A methionine, flanked by valines and prolines, marks a largely hydrophobic site on a THAP4-like heme-binding beta-barrel domain-containing protein from Pseudomonadota, the target of a 69-residue minibinder. All structures and binding outcomes here are computed, and none has been checked by experiment.

Target sequence: MKKLLALGITAAISAPVMAEHSTIDGMDFGPLTPLVGTWKSVETGGVDMSPGQTDSAVGKGGPAVTPFYEVMTFEVAADATNASDQYLVALYYKQEVFRKADDSKFHDQRGYLIYDQENQIVYNSFCVPRTTCVTAEGPAGNTMILKASVRGIAESEYMTANAKTTDFIINMSISDDTLTYSQTTSLDIYGKPFAHTDTSTLEKVK

Starting binder: MKLLIIRLESEGRFFVFVLNDGGFALVSPNSEVEYFKNLEELEEYIRETYSEEDAEELIRKIREAIKSL

Predicted starting complex, target first:
């Protein structure tokens, strides 16, 4: 009598504890789960320091500082399996960046933020209109550092000759209502290295 | 080059770029950008632009951050 009751109780209790409270469409996005939706800059927004163009007030290759605001959207994209082994789930994201001074767009980006749950890795694979694509990677978490070297960077022949991308790093922090990042895109441009740097804080839109 | 993020309770968040040539760029919470040749010019601008209390706190935080670089 008591032996049969213990068996039935144990089986029923253990199943719900592992429930997919973090799954979306049957996929576990882990620390990326809060990202799904729309995000807009907080009031102070972001700031970018890029190499000044020929007409820049700071001079060609000088430290051109641009205050900005942005909108990012993240949505469930797909899963994938690499080499019959590595299982991945991806969010598709869109990033649109605007100058605070005049509301003109000055950066546009499309990418995937990708989670390998088994190995606890996040990938950020993206492209931008200046003909550069990056795949950065690092350990998964609510705070992440994702890196790419030359192997993870694909760019046009023009970019390699005139503004070579040599390194990429992004530090990201994700919570239910706040997204913060700081990133550096290392360039060889105008005959010298330049650390193209930007940082931003966004809040989730309802 | 280094980027400092400094928050004042009364004014909000400032960004300060420490430039390779010894100059600075200050981004105010209102997203206004100003360039300075050196720390003395940056500090003079801060004292002329903000209240005495805010100016002294912002300058103190900038100096502390520079020392830790």
């Amino acid at each position: 009598m008591k032996k049969l009751l213990a068996l039935g109780i144990t089986a029923a209790i253990s199943a719900p504890v592992m429930a997919e409270h973090s799954t979306i469409d049957g996929m576990d996005f882990g620390p990326l789960t809060p990202l799904v939706g729309t995000w807009k800059s907080v009031e102070t927004g972001g700031v970018d320091m890029s190499p000044g163009q020929t007409d820049s007030a700071v001079g060609k290759g000088g430290p051109a500082v641009t205050p900005f605001y942005e909108v990012m959207t993240f949505e469930v994209a797909a899963d994938a399996t690499n080499a019959s082994d590595q299982y991945l789930v991806a969010l598709y994201y869109k990033q649109e960046v605007f100058r605070k001074a005049d509301d003109s767009k000055f950066h546009d980006q499309r990418g995937y933020l990708i989670y390998d749950q088994e190995n606890q890795i996040v990938y950020n694979s993206f492209c931008v209109p200046r003909t550069t694509c990056v795949t950065a990677e690092g350990p998964a978490g609510n705070t992440m550092i994702l890196k790419a070297s030359v192997r993870g960077i694909a760019e046009s022949e023009y970019m390699t000759a005139n503004a070579k991308t040599t390194d990429f790093i992004i530090n990201m922090s994700i919570s239910d209502d706040t997204l913060t990042y700081s990133q550096t895109t290392s360039l060889d441009i105008y005959g010298k290295p330049f650390a193209h740097t930007d940082t931003s804080t966004l809040e989730k839109v309802k | 080059m280094k980027l400092l993020i400094i928050r004042l309770e009364s004014e909000g968040r400032f960004f300060v770029f420490v430039l390779n040539d010894g100059g600075f760029a200050l981004v105010s919470p209102n997203s206004e950008v100003e360039y300075f040749k050196n720390l003395e010019e940056l500090e003079e601008y801060i004292r002329e632009t903000y209240s005495e209390e805010d100016a002294e706190e912002l300058i103190r935080k900038i100096r502390e951050a520079i020392k830790s670089l």

The binder's second strand lays Phe15, Phe17 and Leu19 across the target's Val47, Met49, Pro63, Val65 and Thr199, while its Arg13 hydrogen bonds to the target's Thr44, Gly45 and Thr201. Its fourth strand supplies Ser31, Val33 and Tyr35, and Met1 and Leu3 reach the target near Thr197. Every change is made in the binder and judged against the running best, initially this design.

Round 1 changes Lys2 to Ser, Phe15 to Tyr, Leu19 to Phe and Phe36 to Leu, and predicted affinity is about the same. Tyr15 adds a hydrogen bond to the target's Gly45 backbone, and the larger Phe19 reaches its Met49 as well as Pro63. However, the binder's Arg13 and Tyr35 each lose a backbone hydrogen bond, which may cancel the gains. Positions 2 and 36 make no lasting contact. The starting design stays.

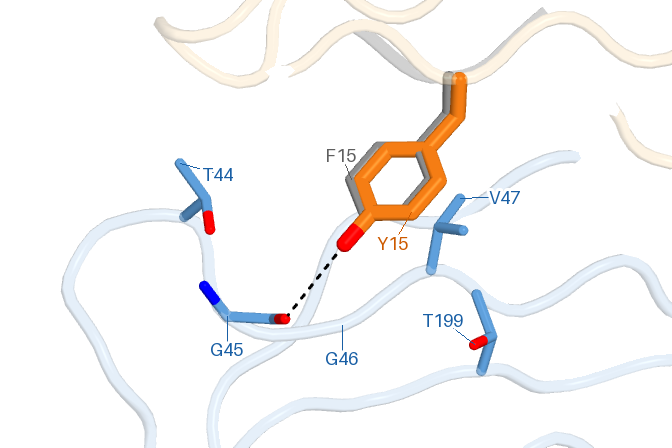
Phe15 to Tyr near the target's Thr44, Gly45, Val47 and Thr199, with old side chains gray, new ones orange and target residues blue. In every panel, a dashed line is a polar contact in that particular model; the text counts only contacts that most of the models share.

In round 2, Phe15 to Tyr with Ser31 to Asn weakens the modelled interaction. This time Tyr15 packs without adding a hydrogen bond. Asn31 touches the target's Lys100 but loses serine's hydrogen bond to it, and the binder's Arg13 lets go of the target's Gly45 and Thr201. Polar contacts are lost without replacement, and the pair is dropped.

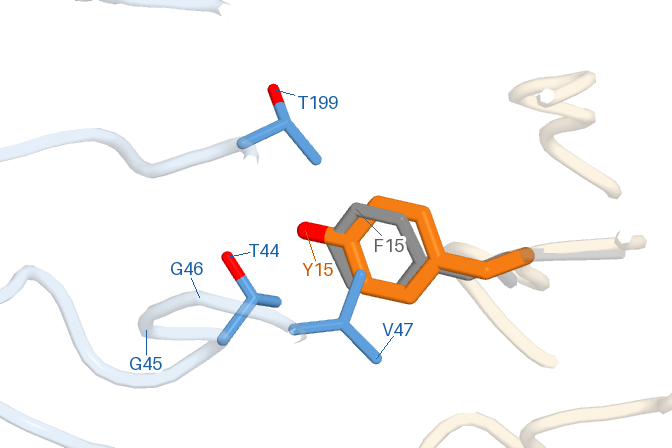
Phe15 to Tyr beside the target's Thr44, Gly45, Val47 and Thr199.

Round 3 combines Met1 to Gln, Arg13 to Lys, Phe15 to Met and Val33 to Ala, and the binder is far less likely to bind, by the model. No reliable pose emerges, so new contacts cannot be read. Removing the ring from the target's Val47 and shrinking the side chain on its Val65 and Pro67 plausibly thins the hydrophobic contact.

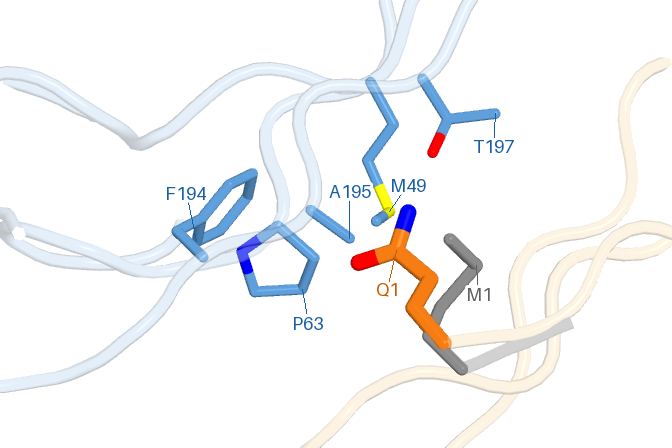
Met1 to Gln, overlaid on the earlier pose, near the target's Met49, Phe194 and Thr197.

Arg13 to Thr and Ser31 to Leu, in round 4, lower predicted affinity. The short Thr13 still touches the target's Thr44 but makes none of arginine's hydrogen bonds. Leu31 rests against the target's Pro67 and Lys100, with no polar group for the lysine's amine. Either loss could be responsible.

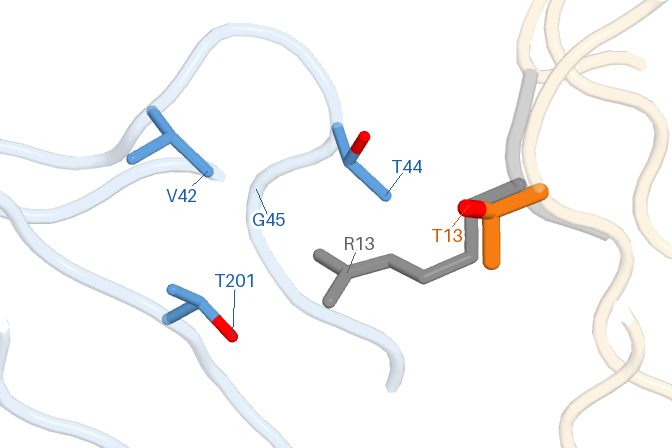
Arg13 to Thr among the target's Val42, Thr44, Gly45 and Thr201.

Round 5 tries Met1 to Ala, Arg13 to Lys, Phe15 to Thr and Phe17 to Arg, a set predicted to be very harmful. The model cannot place the binder with confidence. Phe17 had covered the target's Val47, Met49 and Val65, where a charge would be costly to bury, and the smaller residues at 1 and 15 offer less packing surface.

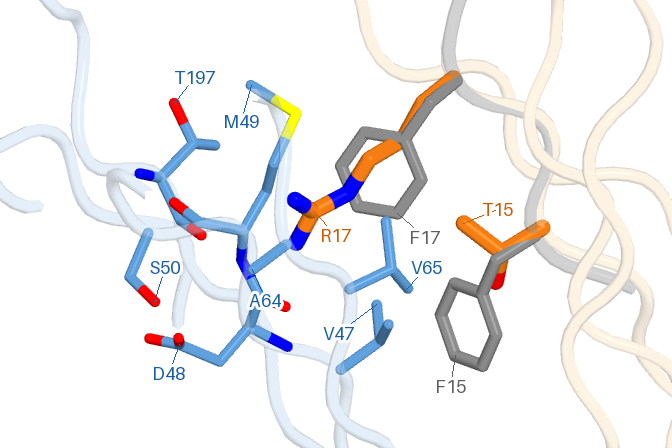
Phe17 to Arg and Phe15 to Thr, overlaid on the earlier pose, near the target's Val47, Met49 and Val65.

With Met1 to His and Leu19 to Arg in round 6, the modelled interaction gets much weaker. The pose is uncertain. Met1 had lain on the target's Met49 and Thr197, and Leu19 on its Pro63, so polar or charged replacements probably suit this end of the patch poorly.

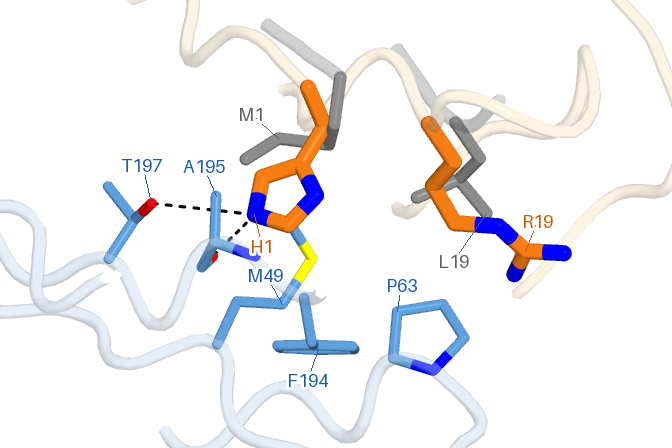
Met1 to His and Leu19 to Arg around the target's Met49, Pro63 and Thr197.

Round 7 makes Phe17 to Ser and Leu19 to Val, and predicted affinity falls sharply. No dependable pose remains. Both side chains shrink, likely leaving the target's Val47, Met49, Pro63 and Val65 poorly covered.

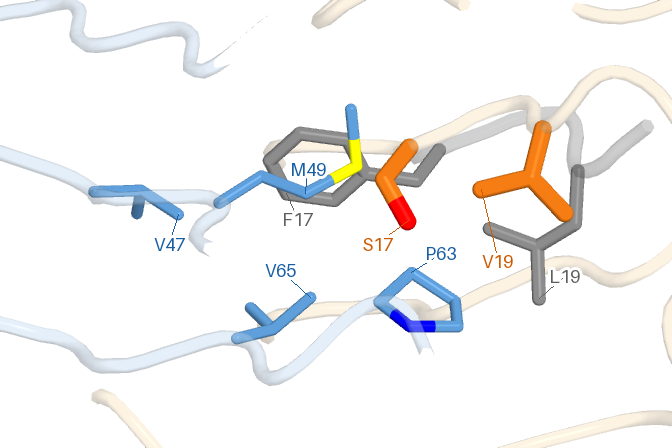
Phe17 to Ser and Leu19 to Val facing the target's Val47, Met49, Pro63 and Val65.

Round 8 brings Arg13 to Tyr, Phe15 to Tyr, Phe17 to His and Tyr35 to Ala, leaving the binder much less likely to bind, by the model. Its placement is unresolved. Histidine brings polarity to the hydrophobic centre, while alanine cannot reproduce Tyr35's reach to the target's Val58 and Val65 or its hydroxyl. Both are plausible causes.

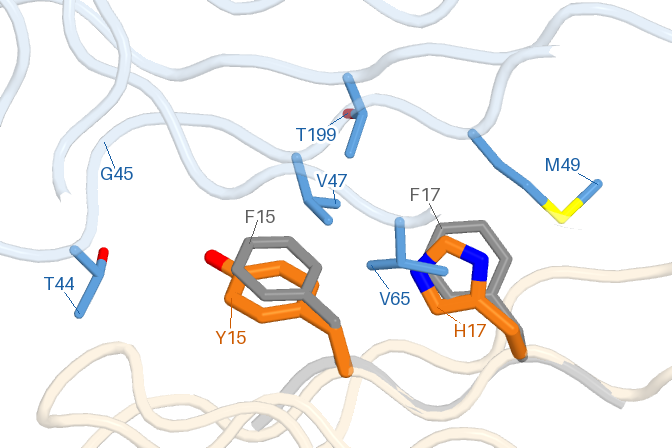
Phe15 to Tyr and Phe17 to His, overlaid on the earlier pose, near the target's Gly45, Val47, Met49 and Val65.

For round 9, Met1 to Leu, Arg13 to Pro, Phe17 to Tyr and Tyr35 to Val are together predicted to be strongly harmful. There is no trustworthy complex to inspect. Proline lacks a backbone NH and may disturb the binder's second strand, and valine gives up the ring and hydroxyl at 35.

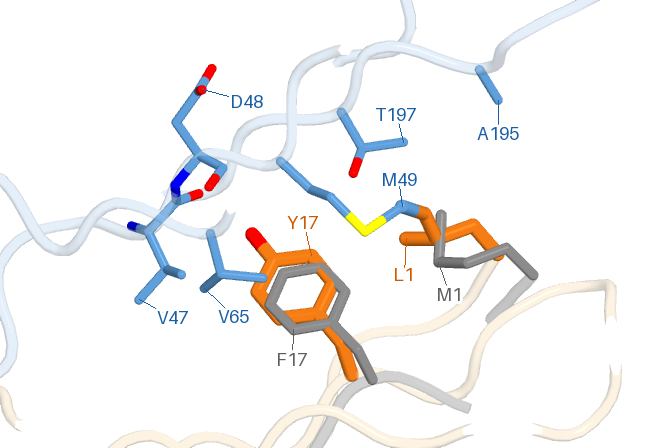
Phe17 to Tyr and Met1 to Leu near the target's Val47, Met49, Val65 and Thr197.

Round 10 pairs Arg13 to Glu with Phe15 to Leu, and predicted affinity is far lower. The model settles on no pose. Glutamate reverses the charge beside the target's Thr44 and cannot donate hydrogen bonds as arginine does, while leucine may cover its Val47 and Thr199 less well than a ring.

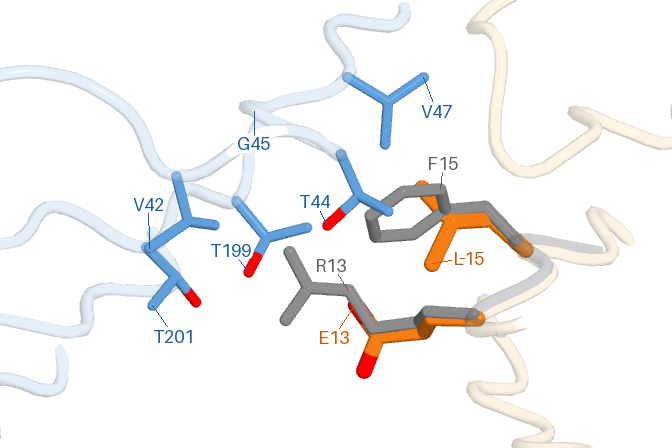
Arg13 to Glu and Phe15 to Leu, overlaid on the earlier pose, near the target's Thr44, Val47, Thr199 and Thr201.

In round 11, Arg13 to Gly, Phe17 to Tyr, Pro29 to Asp and Val33 to Ala greatly weaken the modelled interaction. The binder has no well-defined position. Pro29 only grazed the target's Thr44, so the lost side chain at 13, the added hydroxyl at 17 and the reduced packing at 33 are likelier causes.

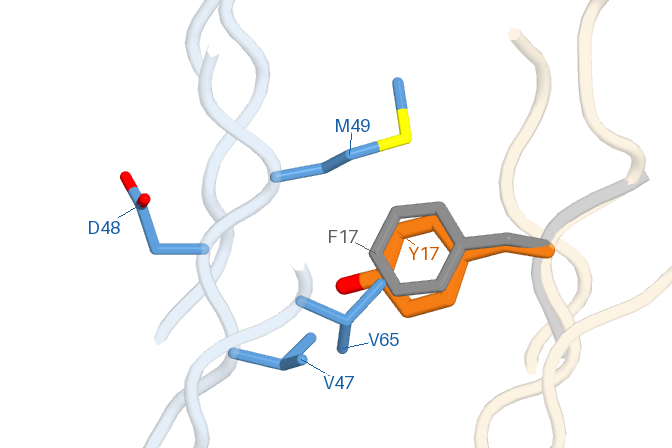
Phe17 to Tyr, overlaid on the earlier pose, beside the target's Val47, Asp48, Met49 and Val65.

Round 12 tests Phe17 to Tyr with Ser31 to Thr, and the binder is less likely to bind, by the model. Tyr17 keeps phenylalanine's partners, but its hydroxyl gains no hydrogen bond to the target. Thr31 loses both the contact with the target's Pro67 and the hydrogen bond to its Lys100. The binder's Arg13 and Phe15 also lose contacts, suggesting a shifted fit.

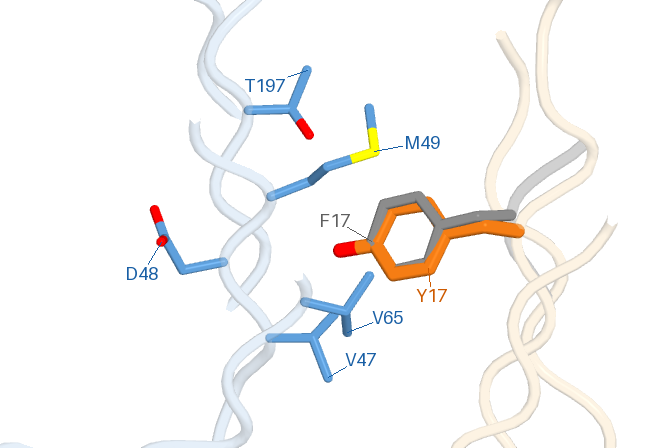
Phe17 to Tyr against the target's Val47, Met49, Val65 and Thr197.

Leu3 to Asp, Phe15 to Ala, Phe17 to Arg and Tyr35 to Thr make up round 13, and predicted affinity drops steeply. No convincing pose is found. Three rings disappear and two charges replace side chains that packed on the target's Val47, Met49, Val65, Thr197 and Thr199, probably dismantling the hydrophobic face.

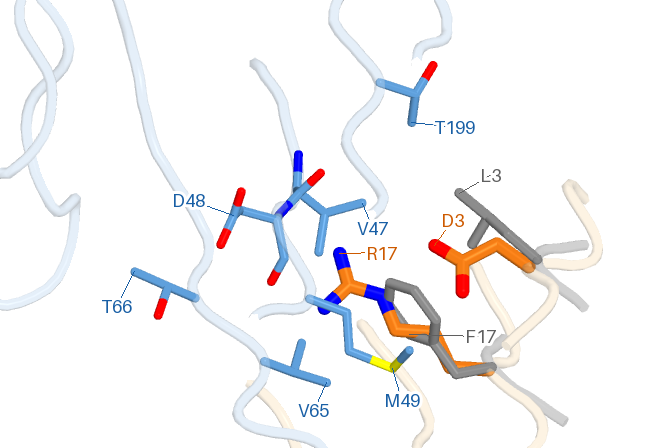
Phe17 to Arg and Leu3 to Asp, overlaid on the earlier pose, near the target's Val47, Met49, Val65 and Thr199.

Round 14 introduces Met1 to Phe, Phe15 to Leu, Phe17 to Tyr and Tyr35 to Trp, and the modelled interaction becomes far weaker. The pose is too uncertain to explain why. The face stays largely hydrophobic, so shape may matter too: tryptophan is bulkier than Tyr35 and may not reproduce its hydrogen bonds to the target's backbone. The starting design remains the running best.

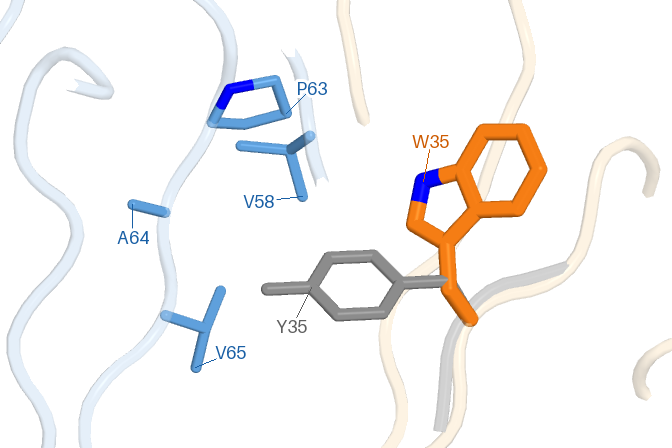
Tyr35 to Trp, overlaid on the earlier pose, beside the target's Val58, Pro63, Ala64 and Val65.

Round 15 changes Arg13 to Gln and Leu19 to Phe, and predicted affinity is higher. Gln13 keeps only the packing on the target's Thr44, and the binder's Tyr35 loses its hydrogen bond to the target's Pro63, while Phe19 spans the target's Pro63 and Met49. Arginine's hydrogen bonds are therefore dispensable here. The wider hydrophobic cover may explain the gain, although Phe19 brought no net benefit in round 1's combination. Both changes enter the running best.

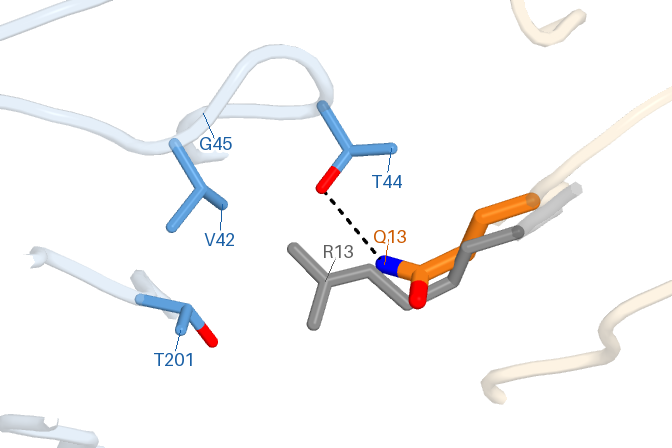
Arg13 to Gln beside the target's Val42, Thr44, Gly45 and Thr201.

In round 16, Phe15 to Tyr and Ser31 to Asp strengthen the modelled interaction. Asp31 turns the hydrogen bond with the target's Lys100 into a salt bridge and still packs on its Pro67. Tyr15 stays on the target's Val47 and leaves its Thr199, but hydrogen bonds to its Thr44 backbone. The contrast with round 2 suggests that the negative charge helps, though positions 13 and 19 also differ now. Both changes are carried forward.

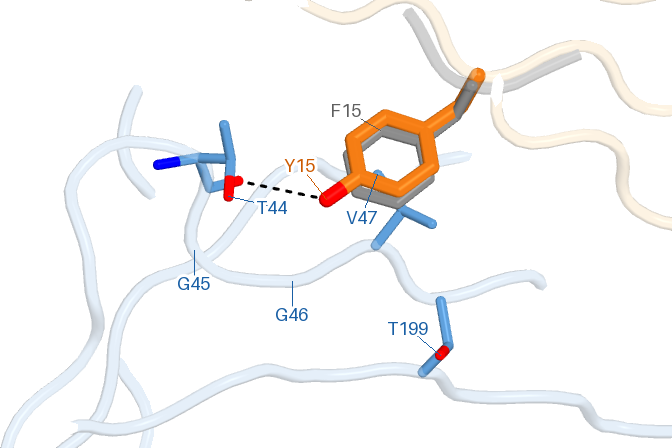
Phe15 to Tyr next to the target's Thr44, Gly45, Gly46, Val47 and Thr199.

Round 17 combines Lys2 to Ser, Leu3 to Ile, Phe17 to Leu and Asn30 to Ser, and the set is predicted to be helpful. Leu3 had been touching only the target's Thr199, whereas Ile3 also reaches its Val47, Thr197 and Asp198. Leu17 keeps all of phenylalanine's partners, so a ring is not required there. The binder's Tyr15 gains a hydrogen bond to the target's Gly45 backbone and Phe19 reaches its Val65, perhaps because the smaller leucine lets them settle closer. Positions 2 and 30 make no lasting contact. All four changes are kept.

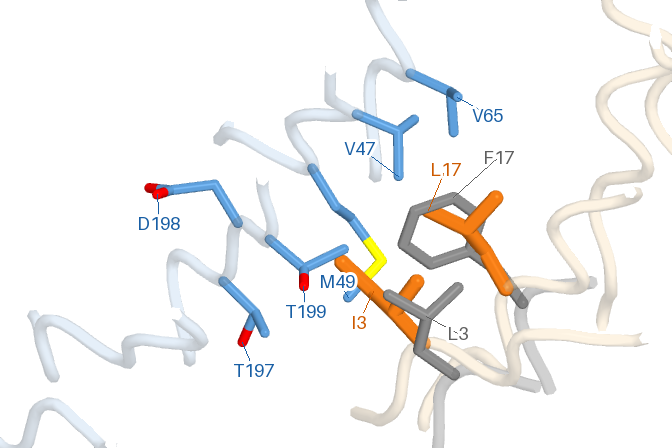
Phe17 to Leu and Leu3 to Ile against the target's Val47, Met49, Val65 and Thr197 to Thr199.

That design is the best overall, with a confidently modelled interface and far higher predicted affinity than the start.

Final binder: MSILIIRLESEGQFYVLVFNDGGFALVSPSDEVEYFKNLEELEEYIRETYSEEDAEELIRKIREAIKSL

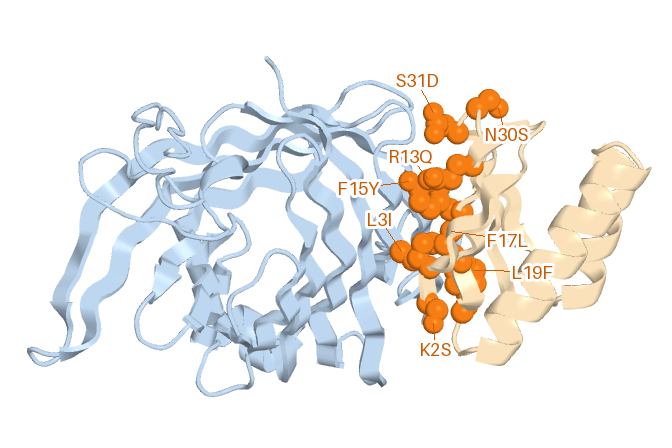
The final complex, with the target pale blue, the binder pale orange and side chains that differ from the start as orange spheres.

The predictions favor continuous nonpolar cover over the target's Val47, Met49, Pro63 and Val65. On the binder, that means leucine or phenylalanine at 17, phenylalanine at 19 and isoleucine at 3, with Met1 on the target's Met49, Phe194 and Ala195, and Val33 on its Val65 and Pro67. Around this centre they favor tyrosines at 15 and 35, whose rings pack while their hydroxyls can bond to the target's backbone. They also favor aspartate at 31, opposite the target's Lys100, and accept a neutral glutamine at 13.

The predictions argue against polar or charged side chains at 1, 3, 17 and 19, against shrinking 15 or 33 or replacing Tyr35, and against a residue at 31 that makes no polar bond to the lysine. Because every change came with others, these preferences are inferred from combinations, and no single residue's contribution is established.